# Nanobody variants against the flagellar protein FliS

The target was the flagellar protein FliS from Acidithiobacillus thiooxidans.

Target sequence: MHHTLKQSARDQSLDSIQETDFSLMQLGLEGVVAYLTRIQNALEHRDYVAKRVAVERAEQLVQHLLLHLGAETQKAVILRLDRLYRYLLLKLARCNMFNDMEALYGCEPIIADLRLEWAIVQGERRDEDVRFSRLIDFDDMLTG

Starting nanobody, numbered sequentially: EVQLVESGGGLVQAGGSLRLSCVASGIIDPNGFMAWYRQPPGNERDWVATILGGKTAYADSVKGRFTVSRDNAKNTLYLQMNSLEPEDTATYYCWDLDNDIWGQGTLVTVSS

In silico complex, binder last:
């Protein structure tokens, strides 16, 4: 067993992740952001039943995305992604147990880091305005 | 309450087309996260396609051949499958994230 980041096989590991399908991961993160918006609205209106439902659905989606990271969690990029998803779950749990708005706000930088890591994995350079626009436009991500 | 029922599976020759339906009996978020999965004989369940609001995503193996769509008036999720290949042979399942439910599956067999 060996560490991927110390080897030229990093690109091959990223190719394996791409075969697991980046499209699912990108659309899944958009779903998480949508649930974060529902959680925020529920907390602002003190609707704790709606808050619990939205948190549980966000947690379920994050757990679903974790499942799709692939079998080789020993690769460095996969371990970073796994840690970020698990940290997101911790913030959601605090949100649910304590109605903690600070924990909810703490999800935003984790989502931003997840987007950056997936963009790097896809081999694309991200410009600055795309990164900032996505965080500001939560509701626009769910237009249907 | 909410139940998902898939239909439209069957035997088809390679190169053919099928359209699968997944009808929901109950309240479904019309902009929610729904997906198609498939389980080839003797293998694990694999992701095929996802819809969230008006956006879609596809597994690389089906991109360009399959199209997921939703008719909210009929409470139905569709999977249009074109240019079918023998490796598309599987039981196809519909999944709704909000209710965490799966349908019973519909078998698709693609013969050469």

All structures and effects described here are model predictions, and none has been tested in an experiment.

## Thr50Ser

Thr50Ser, in CDR2, raised predicted affinity and became the parent. Threonine had packed against target Leu27, whereas serine only grazed Leu24 and Leu27. The binder shifted: its Phe33 reached target Leu27 and its Leu52 reached Gly31, while its Lys55 left Leu27. Removing the branching methyl group may have let these neighbors settle more favorably.

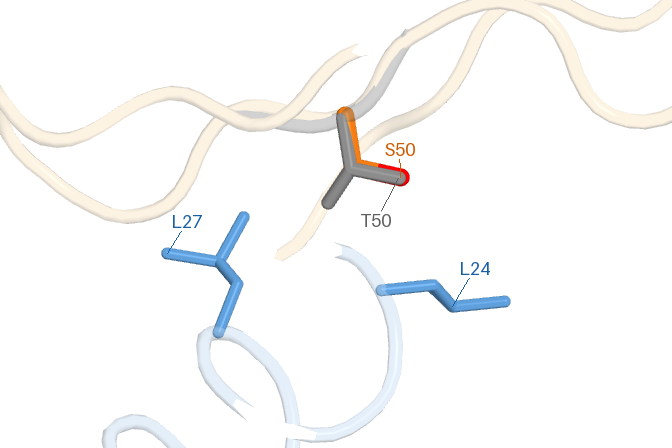
Thr50Ser near target Leu24 and Leu27, with the old binder laid onto the new pose (old side chain gray, new orange, target residues blue). The close-ups each come from a single predicted structure, whose polar contacts are dashed; the description keeps to bonds found in a majority of the models.

## Asp98Ser

Predicted affinity fell with Asp98Ser in CDR3. Aspartate had hydrogen-bonded to target Tyr35 and formed both packing and a salt bridge with Arg57. Short, uncharged serine made only a backbone hydrogen bond to Arg57, and binder Tyr37 lost its bond to target His68. The missing carboxylate probably mattered in this pose.

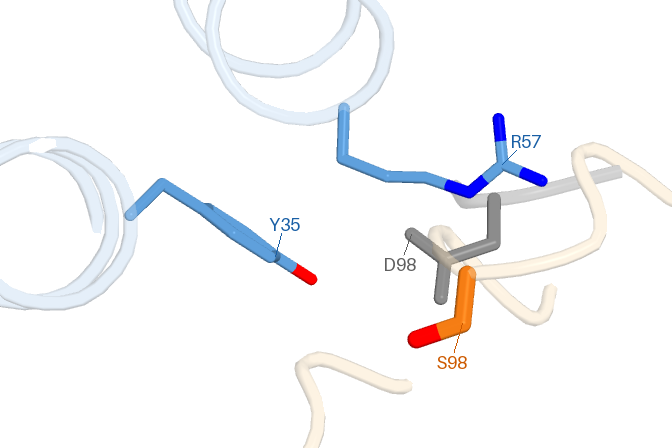
Asp98Ser beside target Tyr35 and Arg57.

## Thr56Ser

The CDR2 mutation Thr56Ser lowered predicted affinity. Either side chain merely brushed target Leu27, and the shifted pose added a hydrogen bond from binder Asp60 to the backbone of target Thr20. These contacts did not explain the decline.

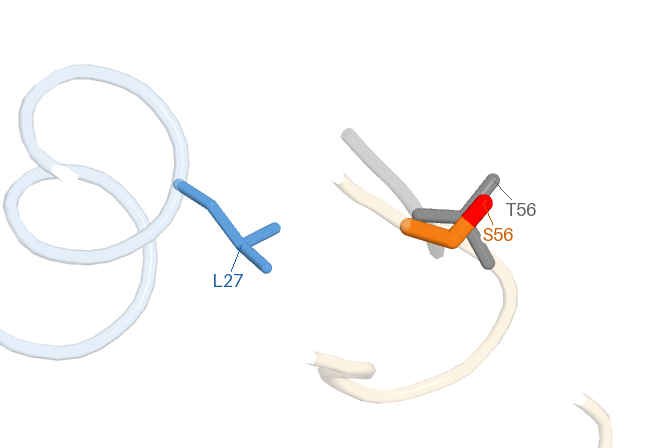
Thr56Ser beside target Leu27.

## Asp29Glu, Leu52Ser and Ile101Leu

Together, Asp29Glu, Leu52Ser and Ile101Leu caused a large fall in predicted affinity. In CDR1, the longer glutamate lost aspartate's salt bridge to target Arg38. In CDR2, leucine had covered target Leu27, Glu30 and Gly31, but serine reached only Leu27. Position 101 in CDR3 made no steady contact either way. Binder Asp98 also switched its salt bridge from target Arg57 to Arg38. No single mutation could be blamed.

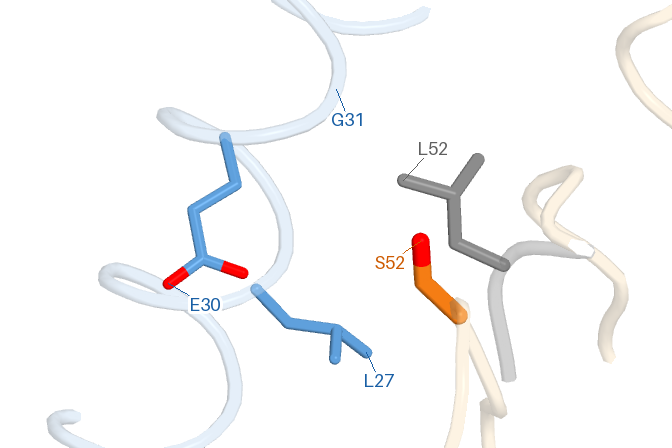
Leu52Ser with target Leu27, Glu30 and Gly31.

## Phe33Met

With Phe33Met in CDR1, predicted affinity fell. Methionine packed against target Leu27 and Leu61, as phenylalanine had, although binder Leu52 lost contact with target Glu30. The flat ring may have filled the space between the leucines better in this parent.

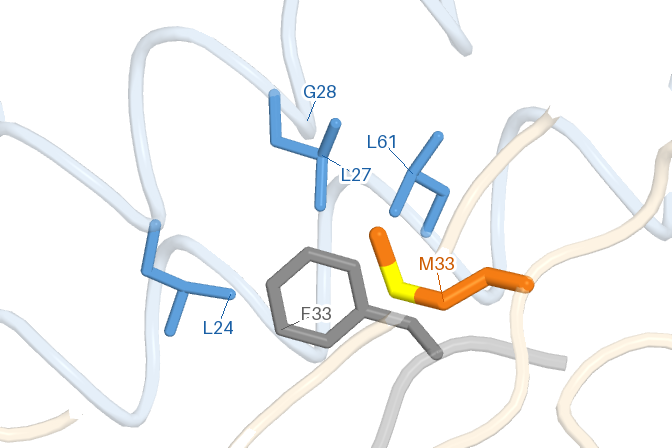
Phe33Met with target Leu24, Leu27, Gly28 and Leu61.

## Ala57Ile

Ala57Ile in CDR2 sharply lowered predicted affinity, and no reliable binding arrangement emerged. Alanine's methyl group had rested against target Ser23 and Leu27, where there was probably too little room for a bulky, branched side chain.

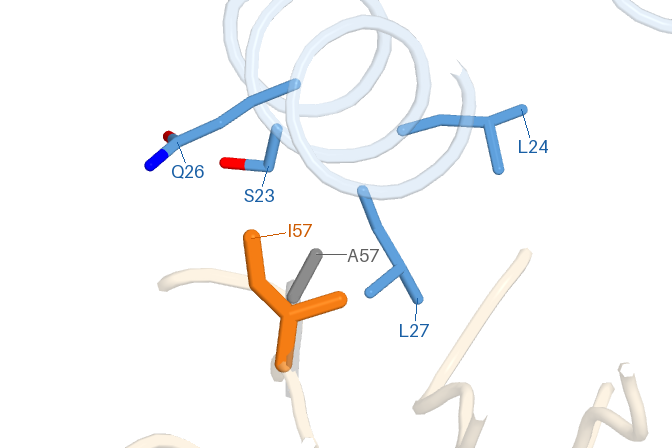
Ala57Ile with target Ser23, Leu24, Gln26 and Leu27.

## Trp95Asn

Predicted affinity dropped steeply with Trp95Asn in CDR3, and the binder could not be placed with confidence. Tryptophan had packed against target His64. Small, polar asparagine presumably could not replace that broad aromatic surface.

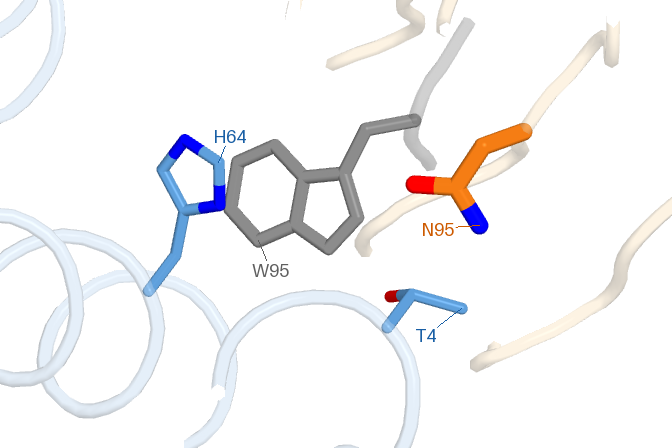
Trp95Asn with target Thr4 and His64.

## Phe33Ile, Ser50Ile and Lys55Arg

Combining Phe33Ile, Ser50Ile and Lys55Arg reduced predicted affinity greatly. Binder residue 33 moved from target Leu27 and Leu61 to Gly31 and Tyr35, while Ile50 packed against the Leu24 and Leu27 that serine had grazed. In CDR2, Arg55 lay against target Leu27 and gave up lysine's salt bridge to Glu30. Binder Asp98 also lost its salt bridge to target Arg57. The added hydrophobic packing apparently did not offset the disrupted charge pairs.

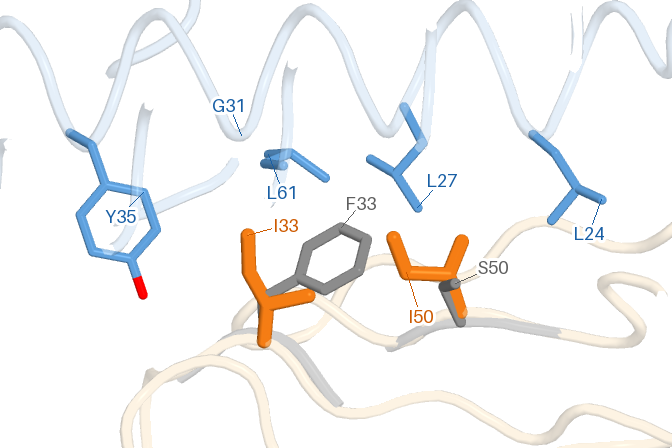
Phe33Ile and Ser50Ile with target Leu24, Leu27, Gly31, Tyr35 and Leu61, the old binder laid onto the new pose.

## Pro30Gly, Ser50Tyr and Gly53Phe

Predicted affinity rose with Pro30Gly, Ser50Tyr and Gly53Phe, and this variant became the parent. Position 30 in CDR1 had no stable contact before or after. Unlike serine, Tyr50 packed against target Leu24 and hydrogen-bonded to His64. In CDR2, Phe53 covered target Gly31, Ala34, Tyr35 and Arg38, where glycine had made no steady contact; the small Gly31 and Ala34 plausibly left room for a ring against the helix.

Binder Phe33 moved from target Leu27 toward Leu24 and His64, and framework Tyr37 lost its hydrogen bonds to target His64 and His68. The new aromatic contacts were a likely source of the gain, but the mutations were not tried separately.

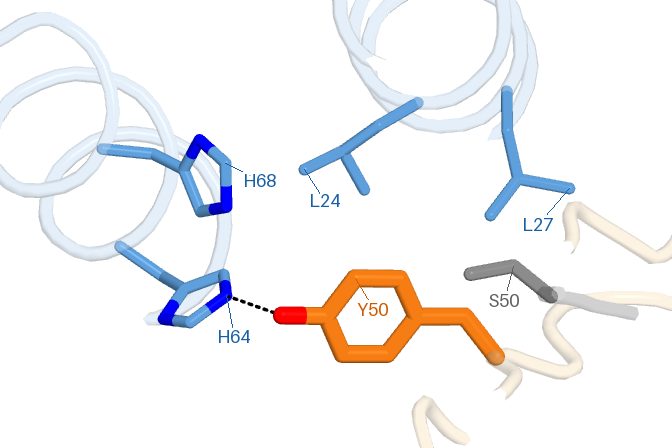
Ser50Tyr with target Leu24, Leu27, His64 and His68.

## Asp98Ser with Tyr50 and Phe53 present

This time Asp98Ser left predicted affinity about the same, and it was not retained. Serine kept the backbone hydrogen bond to target Gln60 but lost the packing and salt bridge with Arg57. Binder Asp29 gained a hydrogen bond to target Tyr35, which may have compensated. The cost of removing this charge thus appeared to depend on the surrounding interface.

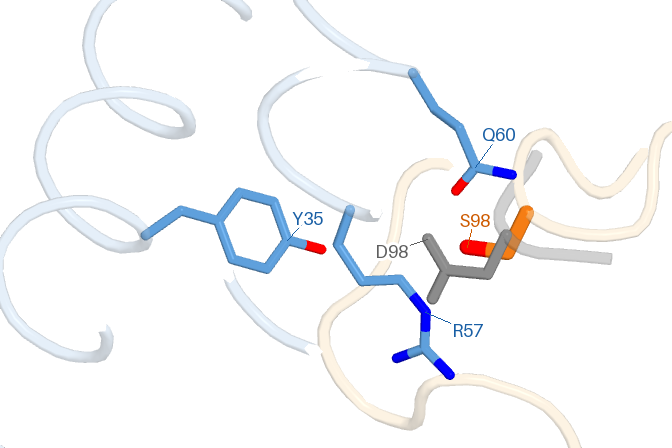
Asp98Ser with target Tyr35, Arg57 and Gln60.

## Phe33Ser, Tyr50Val and Leu97Tyr

A large fall in predicted affinity followed Phe33Ser, Tyr50Val and Leu97Tyr, with no dependable pose. Phe33 had packed against target Leu24, Leu61 and His64, Tyr50 had engaged Leu24 and His64, and Leu97 in CDR3 had covered Gln60, Leu61 and His64. Removing both rings while enlarging residue 97 probably disrupted this shared patch, though the individual effects remained unknown.

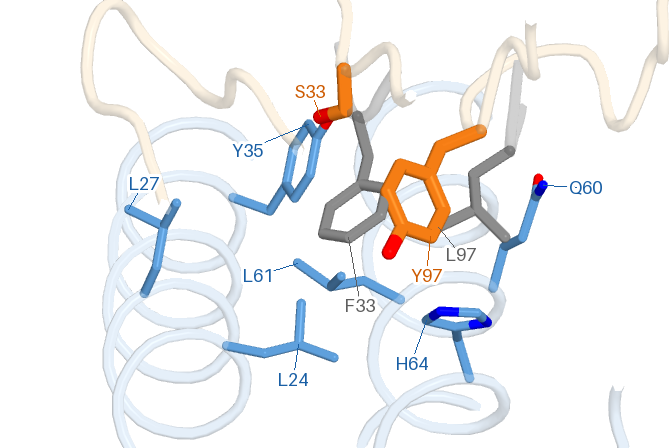
Leu97Tyr and Phe33Ser with target Leu24, Leu27, Tyr35, Gln60, Leu61 and His64.

## Phe33Met with Tyr50 and Phe53 present

In this background Phe33Met raised predicted affinity and was carried forward. Methionine kept phenylalanine's contact with target Leu61 but released Leu24 and His64. Binder Tyr50 now packed against His64 and binder Ala57 against target Leu27, although binder Lys55 lost its salt bridge to Glu30. Flexible methionine may have made room for the tyrosine ring, a benefit unavailable when residue 50 was serine.

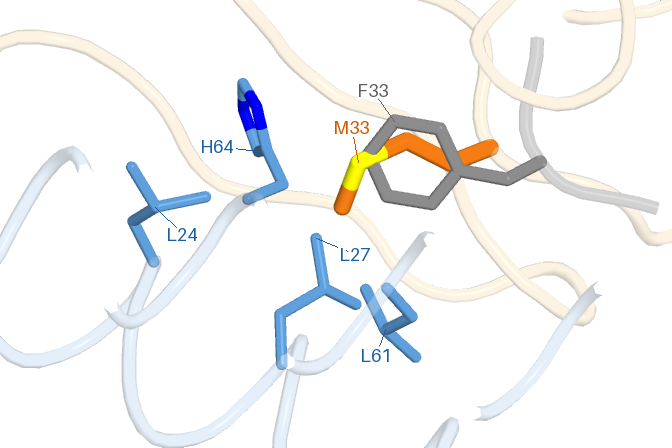
Phe33Met with target Leu24, Leu27, Leu61 and His64.

## Tyr50Lys

Tyr50Lys lowered predicted affinity drastically and left the pose uncertain. Tyrosine had packed against target Leu24 and His64 and hydrogen-bonded to His64 and His68. Lysine lacked both ring and hydroxyl, and its positive charge was probably poorly accommodated among leucine and histidine side chains.

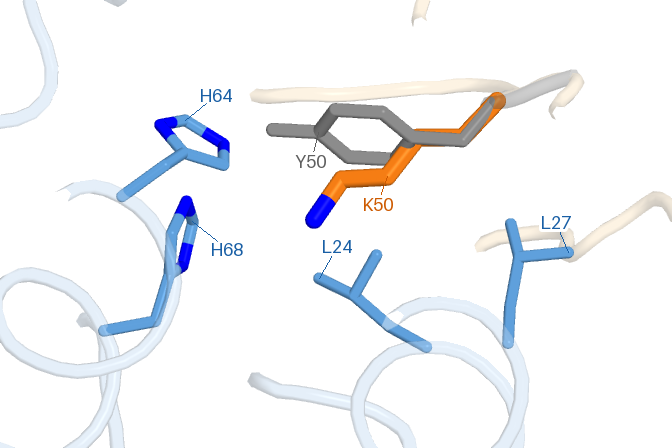
Tyr50Lys with target Leu24, Leu27, His64 and His68, the variant laid onto the earlier design's pose.

## Thr56Ser with Met33 present

Predicted affinity was essentially unchanged by Thr56Ser, so the parent was kept. Both residues again made only glancing contact with target Leu27, consistent with a peripheral position.

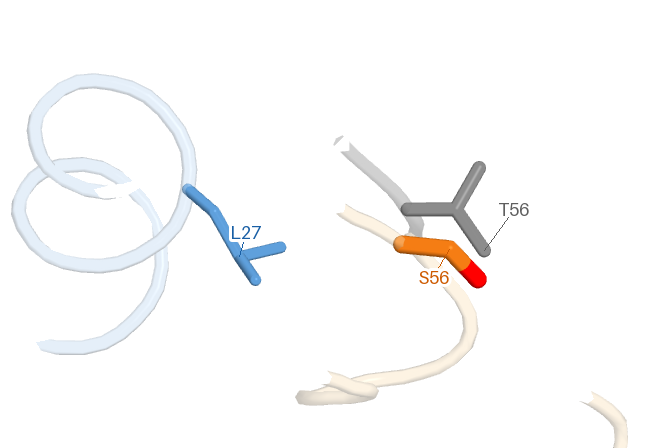
Thr56Ser next to target Leu27.

## Leu97Met

Leu97Met made no appreciable difference to predicted affinity and was not adopted. Methionine preserved leucine's packing against target Gln60 and Leu61 and added a backbone hydrogen bond to Gln60, while binder Asp29 lost its packing and salt bridge with target Arg57. These changes may have canceled out.

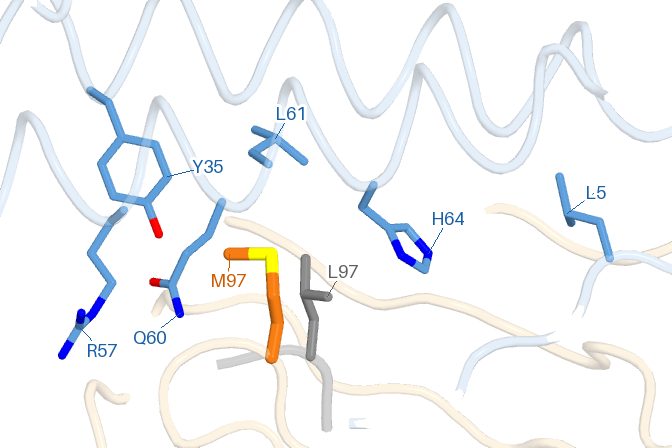
Leu97Met with target Leu5, Tyr35, Arg57, Gln60, Leu61 and His64.

## Tyr50Met, Ala57Val and Asp98Leu

With Tyr50Met, Ala57Val and Asp98Leu, predicted affinity fell steeply. Met50 packed against target Leu24 and Leu27 but lost tyrosine's hydrogen bonds to His64 and His68. Val57 retained alanine's contacts with target Ser23 and Leu27. Leu98 still lay against target Arg57 but could not form a salt bridge. Binder Asp29 also lost its pairing with target Arg38, while binder Lys55 regained Glu30. The lost polar interactions plausibly contributed, although no mutation was isolated.

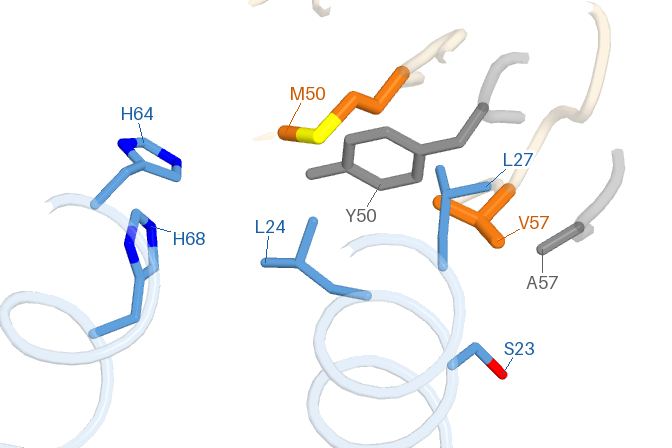
Tyr50Met and Ala57Val with target Ser23, Leu24, Leu27, His64 and His68.

## Resulting design and target preferences

The best design carried Pro30Gly, Phe33Met, Thr50Tyr (by way of serine) and Gly53Phe. Its predicted affinity was far above that of the starting nanobody, and its interface was modelled with confidence.

Final sequence: EVQLVESGGGLVQAGGSLRLSCVASGIIDGNGMMAWYRQPPGNERDWVAYILFGKTAYADSVKGRFTVSRDNAKNTLYLQMNSLEPEDTATYYCWDLDNDIWGQGTLVTVSS

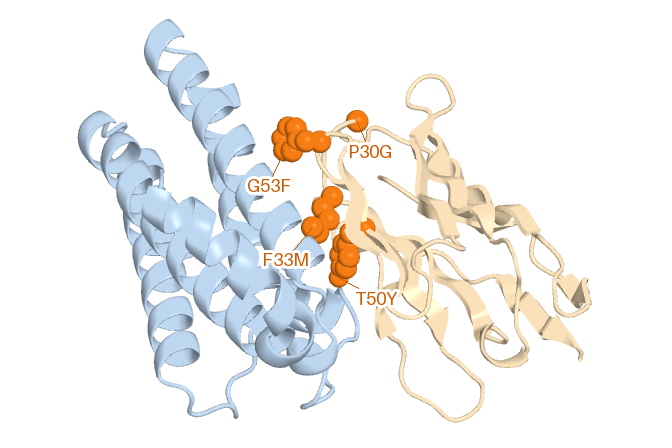
The final complex, with the target pale blue, the binder pale orange and side chains differing from the start as orange spheres.

The predictions favored close hydrophobic coverage of the FliS helices, supported by polar pairings. Binder Tyr50 supplied a ring against target Leu24 and His64 and hydrogen bonds to His64 and His68, with binder Trp95 also against His64. Binder Phe53, introduced alongside Tyr50 and Gly30, covered the target patch from Gly31 to Arg38. Aliphatic side chains suited the surface around target Leu61: leucine at binder position 52, leucine or methionine at 97, and methionine at 33, preferred only in the background containing Tyr50 and Phe53. Framework Trp47 covered target Thr20, Asp21 and Leu24.

Aspartates at binder positions 29 and 98 complemented target Arg38 and Arg57, although Asp98 was dispensable in one background. The predictions favored keeping binder position 57 small, and disfavored lysine at 50, asparagine at 95 and the combinations that swapped charge pairs or histidine hydrogen bonds for aliphatic bulk.